The starting design is an 82-residue minibinder that lays its sixth strand against a strand of its target, a bacterial flavin reductase. All structures and binding outcomes here are computed estimates, and none has been measured.

Target: MAIDEARFRQTMGYFASSVTVVTTQYNHQPYGITVSSFASLSLRPPLVLICIDTSLRTHDAIISAGCFAVNFLEKHQEHLSRRFASRDDNKFVNVSWFEGQLGLPLLENVHATIECKLHNTLPGGDHSIFVGEVAFTEVYEGSPLLYYRRGYHELKS

Starting binder: GEEEHELEYKGGKKFKIEMGMEPGKKKKLKLEDNITVELLPLKMPDSDKVLVKVTVDINGRKIAMLFETIEDALENARDILN

In silico complex, binder last:
Amino acid sequence: MAIDEARFRQTMGYFASSVTVVTTQYNHQPYGITVSSFASLSLRPPLVLICIDTSLRTHDAIISAGCFAVNFLEKHQEHLSRRFASRDDNKFVNVSWFEGQLGLPLLENVHATIECKLHNTLPGGDHSIFVGEVAFTEVYEGSPLLYYRRGYHELKS
Amino acid sequence: GEEEHELEYKGGKKFKIEMGMEPGKKKKLKLEDNITVELLPLKMPDSDKVLVKVTVDINGRKIAMLFETIEDALENARDILN
């Protein structure tokens, strides 16, 4: 018997995580999606992974661009998390961003950024696992935005 | 059709732009040797909407934004520049 989807999602919510927005750009078009499925993978070479739903435009844009960025949201940026979790075409309207060294959208005022060249793509059911080789990083003052059991949280100061 | 627009820079310099919302038909303004503003109408993938991507480049550092109108794009570019 397959596990109930609602129970699966509920259980996954007990794994507290930092909130990220994965971004890419292809043919001048910015793409982005809120992701909690980020992990560091390797030091030598420096690799990370993300898991992206194959039905999303951001999924295909990552493949076409051959690169992606990971934006670690800062504690005050719940609004960006909600915006980039939607499937709306207008996620970037009234959102400013910097273009990184790989030409990738880097969101303003985030806690950290990573720019990756696409290293490998692996299937994972209804998601692809994108392995990125880290090319550039930046870290900033502030605290991470956290997600736990359908709620947003911050670290205790 | 194309319409005339204006970008005011540093309280007195005015740059004229004649453009419309035809997707892909960009305009680039060189305000100084190291400062440019680019406007690019983009058709959204799943709709008939056309938005304007404005990119302000200062010494190679690019800041981009996406707006519904050229006027909003220029207003926000001016705010970044001033």

Binder Lys62, Ala64 and Leu66 form backbone hydrogen bonds with target Glu99, Trp97 and Asn94, respectively. The binder's fourth and fifth strands meet the target loop around His28, while binder Pro45 and Asp46 reach target Arg57. Each candidate edits the parent, the best design so far.

## Candidate 1

In p.Leu42Ile/p.Ala64Ser, the outgoing leucine rests on target His28 and Gln29, and the alanine on target Trp97. Computed binding goes down, so the parent stays. Binder Ser64 keeps the strand pairing, but Ile42 loses target His28, perhaps because its branching fits the loop less well.

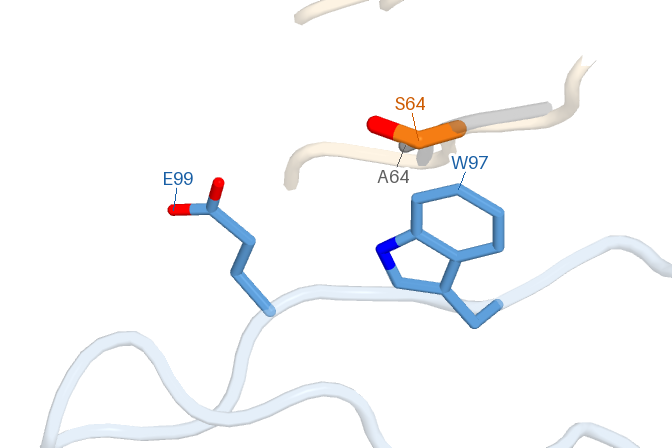
The p.Ala64Ser edit beside target Trp97 and Glu99, with the old side chain gray, the new one orange and target residues blue. In every panel, a dashed line is a polar contact in that particular model; the text counts only contacts that most of the models share.

## Candidate 2

The edits p.Ile63Phe/p.Ala64Leu enlarge residues lying against target Phe98 and Trp97, respectively. The candidate ranks worse. Binder Leu64 spreads across target Trp97 through Glu99, but Phe63 only grazes the surface, and binder Lys53 loses its hydrogen bond to target Gln25. The added bulk may shift how the binder sits.

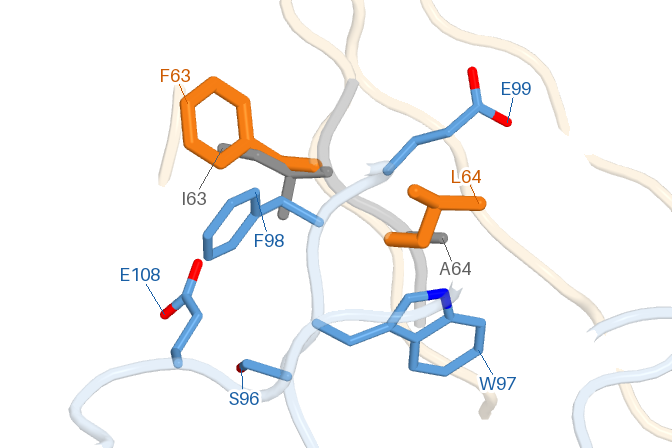
The p.Ile63Phe/p.Ala64Leu edits near target Trp97, Phe98, Glu99 and Glu108.

## Candidate 3

With p.Ser47Tyr/p.Lys53Val, the binder replaces a serine brushing target Asp89 and a lysine that lies on target Trp97 and hydrogen-bonds to target Gln25 and the His28 backbone. The predicted effect is strongly negative. No reliable bound arrangement emerges. Valine cannot supply lysine's hydrogen bonds, a plausible cause, though the tyrosine may also contribute.

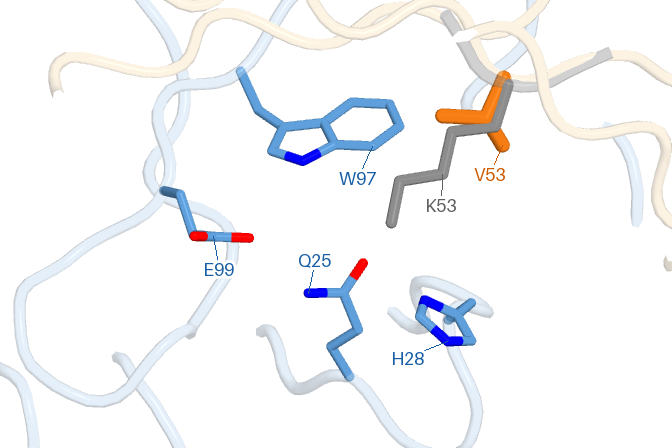
The p.Lys53Val edit with target Gln25, His28 and Trp97.

## Candidate 4

In p.Pro45Gln/p.Arg61Phe/p.Ala64Val/p.Met65Glu, the original proline, alanine and methionine touch target Arg57, Trp97 and Ser96, respectively; the arginine has no stable partner. The combination is expected to hurt. Binder Gln45 trades target Arg57 for Gln29, while binder Phe61 reaches target Phe98 and binder Glu65 spans target Asn94 through Ser96. Losing proline's rigidity or crowding the strand could matter, but no edit is isolated.

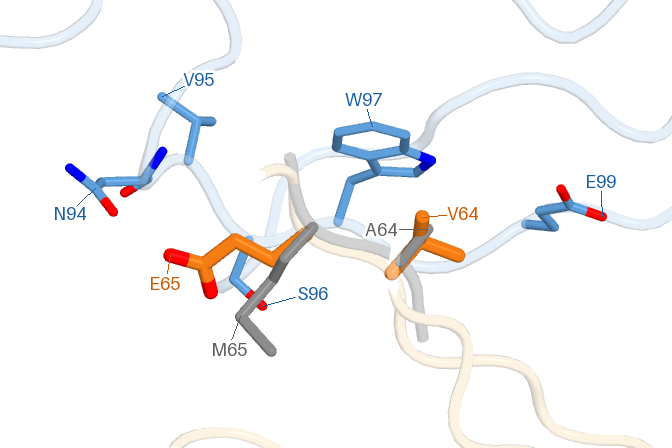
The p.Ala64Val/p.Met65Glu edits along target Asn94 through Trp97.

## Candidate 5

The pair p.Met44Gln/p.Ala64Ser changes a loop methionine skimming target Gln29 and Asp89, and the alanine paired with target Trp97. Computed binding goes up, and both edits enter the parent. Binder Gln44 hydrogen-bonds to target Gln29, which loses its contacts with binder Leu42 and Lys43. Since Ser64 keeps alanine's contacts, the new amide pairing is the likelier, though unproven, explanation.

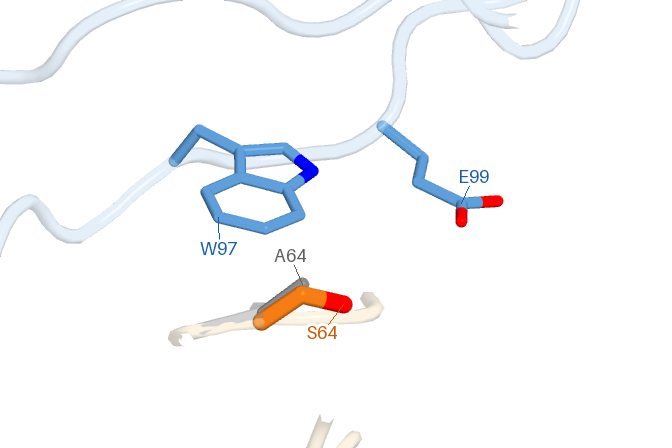
The p.Ala64Ser edit beside target Trp97 and Glu99.

## Candidate 6

In p.Leu40Ile/p.Pro45Glu, the old leucine touches target His28, and the proline target Gln29 and Arg57. The ranking is essentially unchanged, so the parent stays. Ile40 keeps leucine's contact, while binder Glu45 forms a hydrogen bond to target Tyr31 and a salt bridge to target Arg57. The cost of shedding water or loosening the loop may offset these gains.

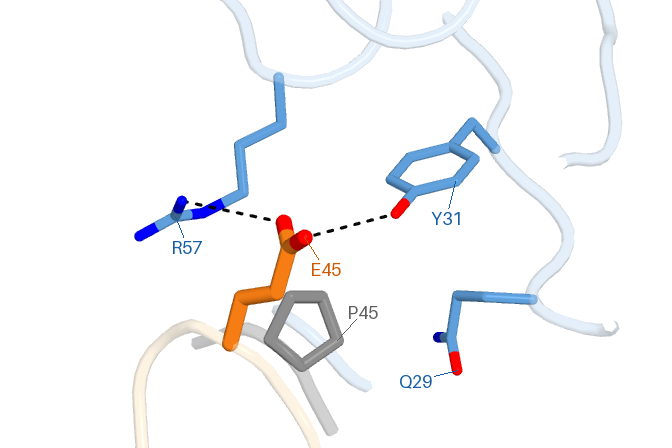
The p.Pro45Glu edit with target Gln29, Tyr31 and Arg57.

## Candidate 7

Next comes p.Tyr9Glu/p.Lys26Met/p.Leu40Ile/p.Phe67Gln. The tyrosine and lysine lack lasting target contacts, the leucine sits on target His28, and the phenylalanine grazes target Asn94. The set is predicted to strengthen binding and is carried forward. Binder Gln67 hydrogen-bonds to target Asn94, while binder Ile40 and, faintly, Met26 meet target His28. An amide may suit the asparagine better than a ring does, but the credit cannot be divided.

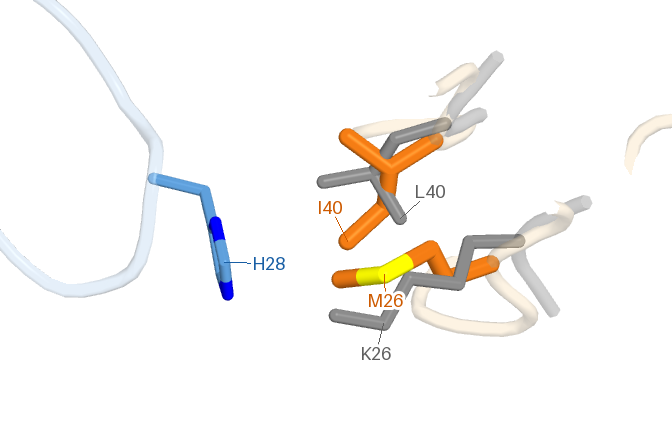
The p.Lys26Met/p.Leu40Ile edits around target His28.

## Candidate 8

The single edit p.Ile63Gln replaces an isoleucine now only loosely touching target Ser96, Trp97 and Phe98. It ranks better and becomes the parent. Binder Gln63 hydrogen-bonds to target Ser96 and lies against target Phe98. Glutamine probably suits this mixed surface by offering methylene groups to the ring and an amide to the hydroxyl.

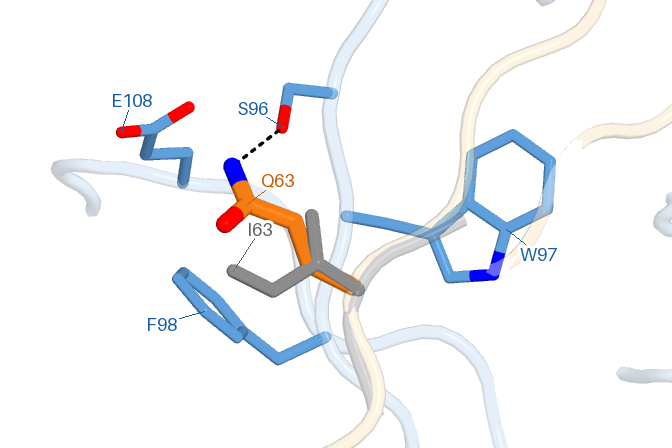
The p.Ile63Gln edit with target Ser96, Trp97 and Phe98.

## Candidate 9

The edits p.Lys53Ile/p.Leu66Tyr replace the lysine bonded to target Gln25 and His28, and a leucine nestled against target Pro30, Phe92 and Val93. Computed binding goes down sharply, and the binder cannot be placed with confidence. Lost hydrogen bonds, an oversized ring in the leucine's site, or both could be responsible.

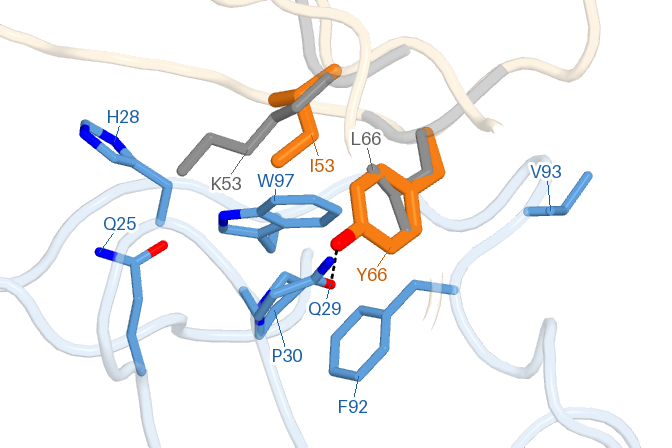
The p.Lys53Ile/p.Leu66Tyr edits among target Gln25, His28, Pro30, Phe92 and Val93.

## Candidate 10

In p.Lys43Arg/p.Ser64Ala, the outgoing lysine brushes target Gln29 and the serine pairs with target Trp97. The predicted effect is neutral, and neither edit is kept. Contacts stay the same, as seems reasonable for conservative swaps.

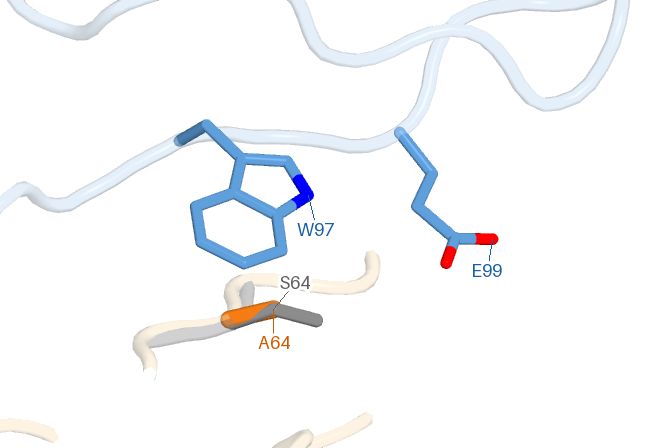
The p.Ser64Ala edit beside target Trp97 and Glu99.

## Candidate 11

The edit p.Glu68Val alters a loop residue with no regular target partner. Computed binding holds level, leaving the parent in place. Binder Val68 just reaches target Val93, probably burying too little surface to matter.

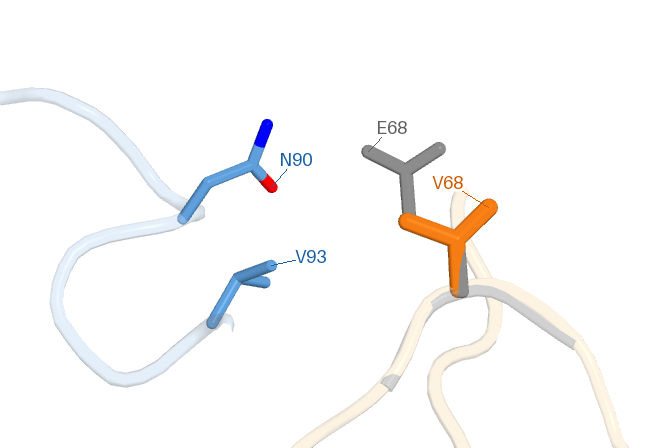
The p.Glu68Val edit near target Asn90 and Val93.

## Candidate 12

With p.Arg61Trp, an indole replaces an arginine that lies on target Phe98 in this parent. The edit is predicted to weaken binding. Trp61 meets the same ring, while binder Leu66 exchanges target Val93 for Trp97. These contacts do not clearly explain the decline.

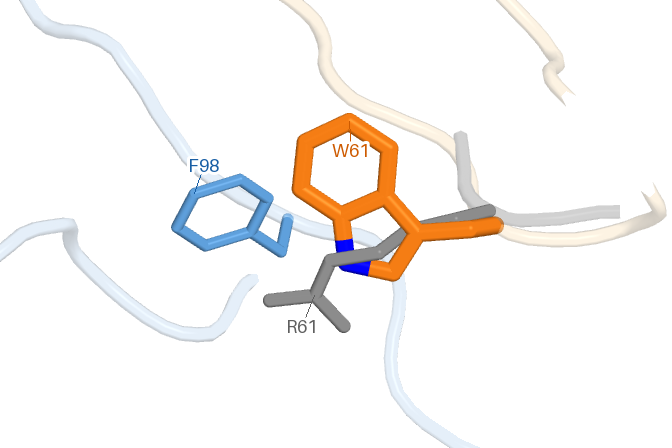
The p.Arg61Trp edit against target Phe98.

## Candidate 13

The set p.Lys43Ser/p.Asp46Gln/p.Lys53Leu/p.Met65Leu alters, in order, a glancing contact with target Gln29, a salt bridge to target Arg57, hydrogen bonds to target Gln25 and His28, and packing along target Asn94 through Ser96. It ranks far worse. Binder Gln46 hydrogen-bonds to target Arg57 without the charge pairing, binder Leu65 loses target Asn94, and binder Leu53 retains only target Trp97. Losing Lys53 is again a likely contributor.

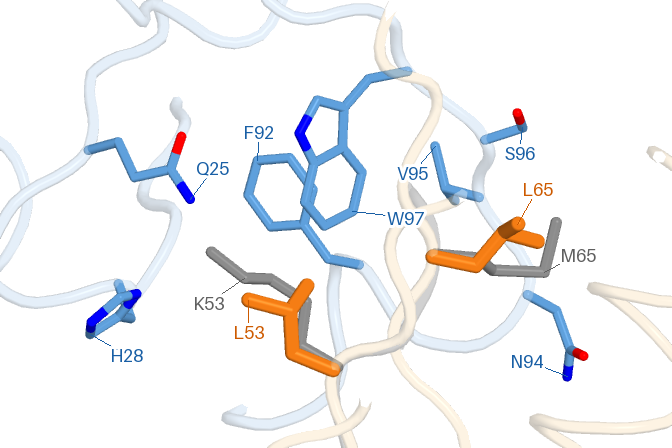
The p.Lys53Leu/p.Met65Leu edits with target Gln25, His28 and Asn94 through Trp97.

## Candidate 14

Here p.Ser64Ala stands alone, at the residue paired with target Trp97. The candidate ranks about the same, and serine stays. Alanine preserves both the backbone bond and the packing, suggesting that the hydroxyl adds little and that binder Gln44 drives the gain in candidate 5.

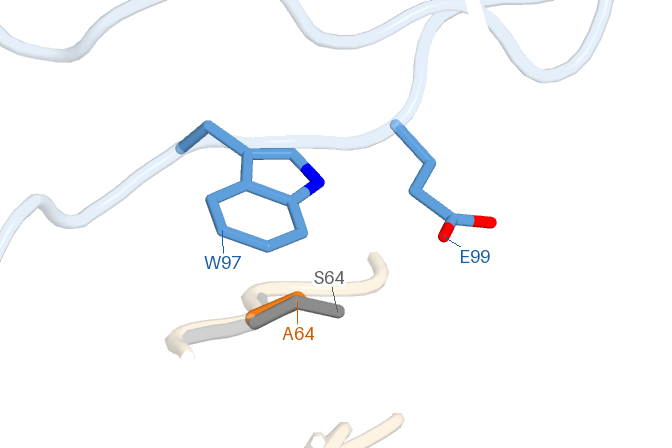
The p.Ser64Ala edit with target Trp97 and Glu99.

## Candidate 15

The pair p.Asp46Gly/p.Lys49Ala removes the aspartate bridging to target Arg57 and a lysine skimming target Asp89 and Asn90. Predicted binding hardly moves, so the parent remains. The salt bridge disappears, Ala49 has no stable contact, and binder Leu51 and Leu66 lose target Val93. The bridge may be worth little because water competes for both charges.

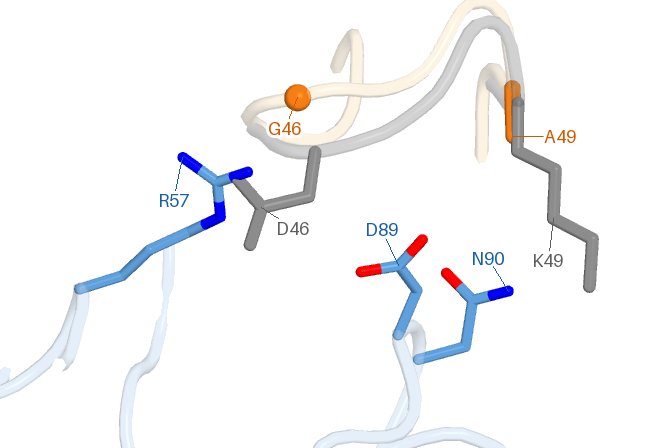
The p.Asp46Gly/p.Lys49Ala edits near target Arg57, Asp89 and Asn90.

## Candidate 16

In p.Glu9Phe/p.Ser64Ala, the old glutamate has no consistent target contact and the serine sits against target Trp97. The pair is expected to make little difference and is not adopted. Binder Phe9 also stays off the target and Ala64 keeps the pairing, which likely explains the tie.

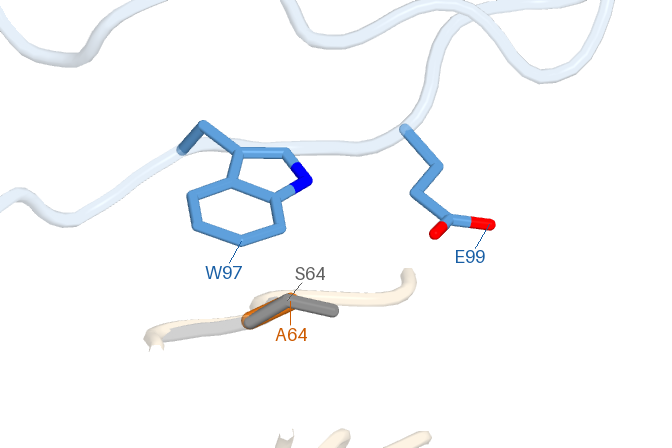
The p.Ser64Ala edit next to target Trp97 and Glu99.

## What the predictions favor

The best design is candidate 8, which ranks far better than the start and has a confidently predicted interface. It carries p.Tyr9Glu/p.Lys26Met/p.Leu40Ile/p.Met44Gln/p.Ile63Gln/p.Ala64Ser/p.Phe67Gln.

Final binder: GEEEHELEEKGGKKFKIEMGMEPGKMKKLKLEDNITVELIPLKQPDSDKVLVKVTVDINGRKQSMLQETIEDALENARDILN

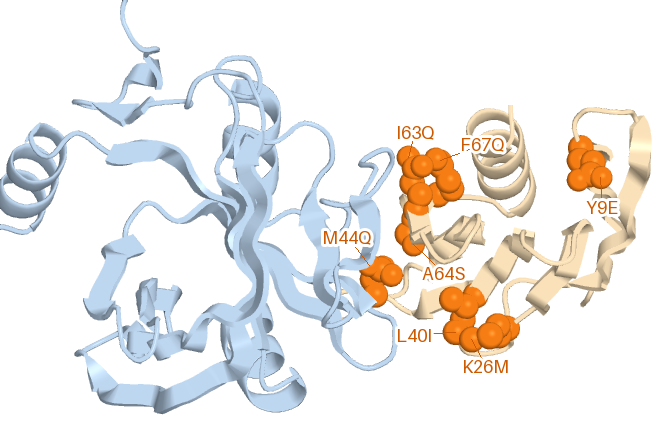
The final complex, with the target pale blue, the binder pale orange and side chains changed from the start as orange spheres.

The predictions favor a binder strand paired with target Asn94, Trp97 and Glu99, supported by polar side chains with matching partners. Binder Gln63, facing target Ser96 and Phe98, has the clearest support. Binder Gln44 and Gln67, bonded to target Gln29 and Asn94, fit the same pattern but arrive alongside other edits.

They also favor keeping binder Lys53, whose long chain lies on target Trp97 and reaches target Gln25 and His28. Every candidate with a hydrophobic replacement there ranks far worse, although none changes it alone. Leucine remains the safer choice at binder positions 42 and 66, and either alanine or serine serves at 64.

Larger residues at 64 and aromatic rings at 61 or 63 appear only in candidates that rank worse and are best avoided, though only Trp61 is tested alone. Salt bridges to target Arg57 look optional, since candidates that add or remove one leave computed binding about level.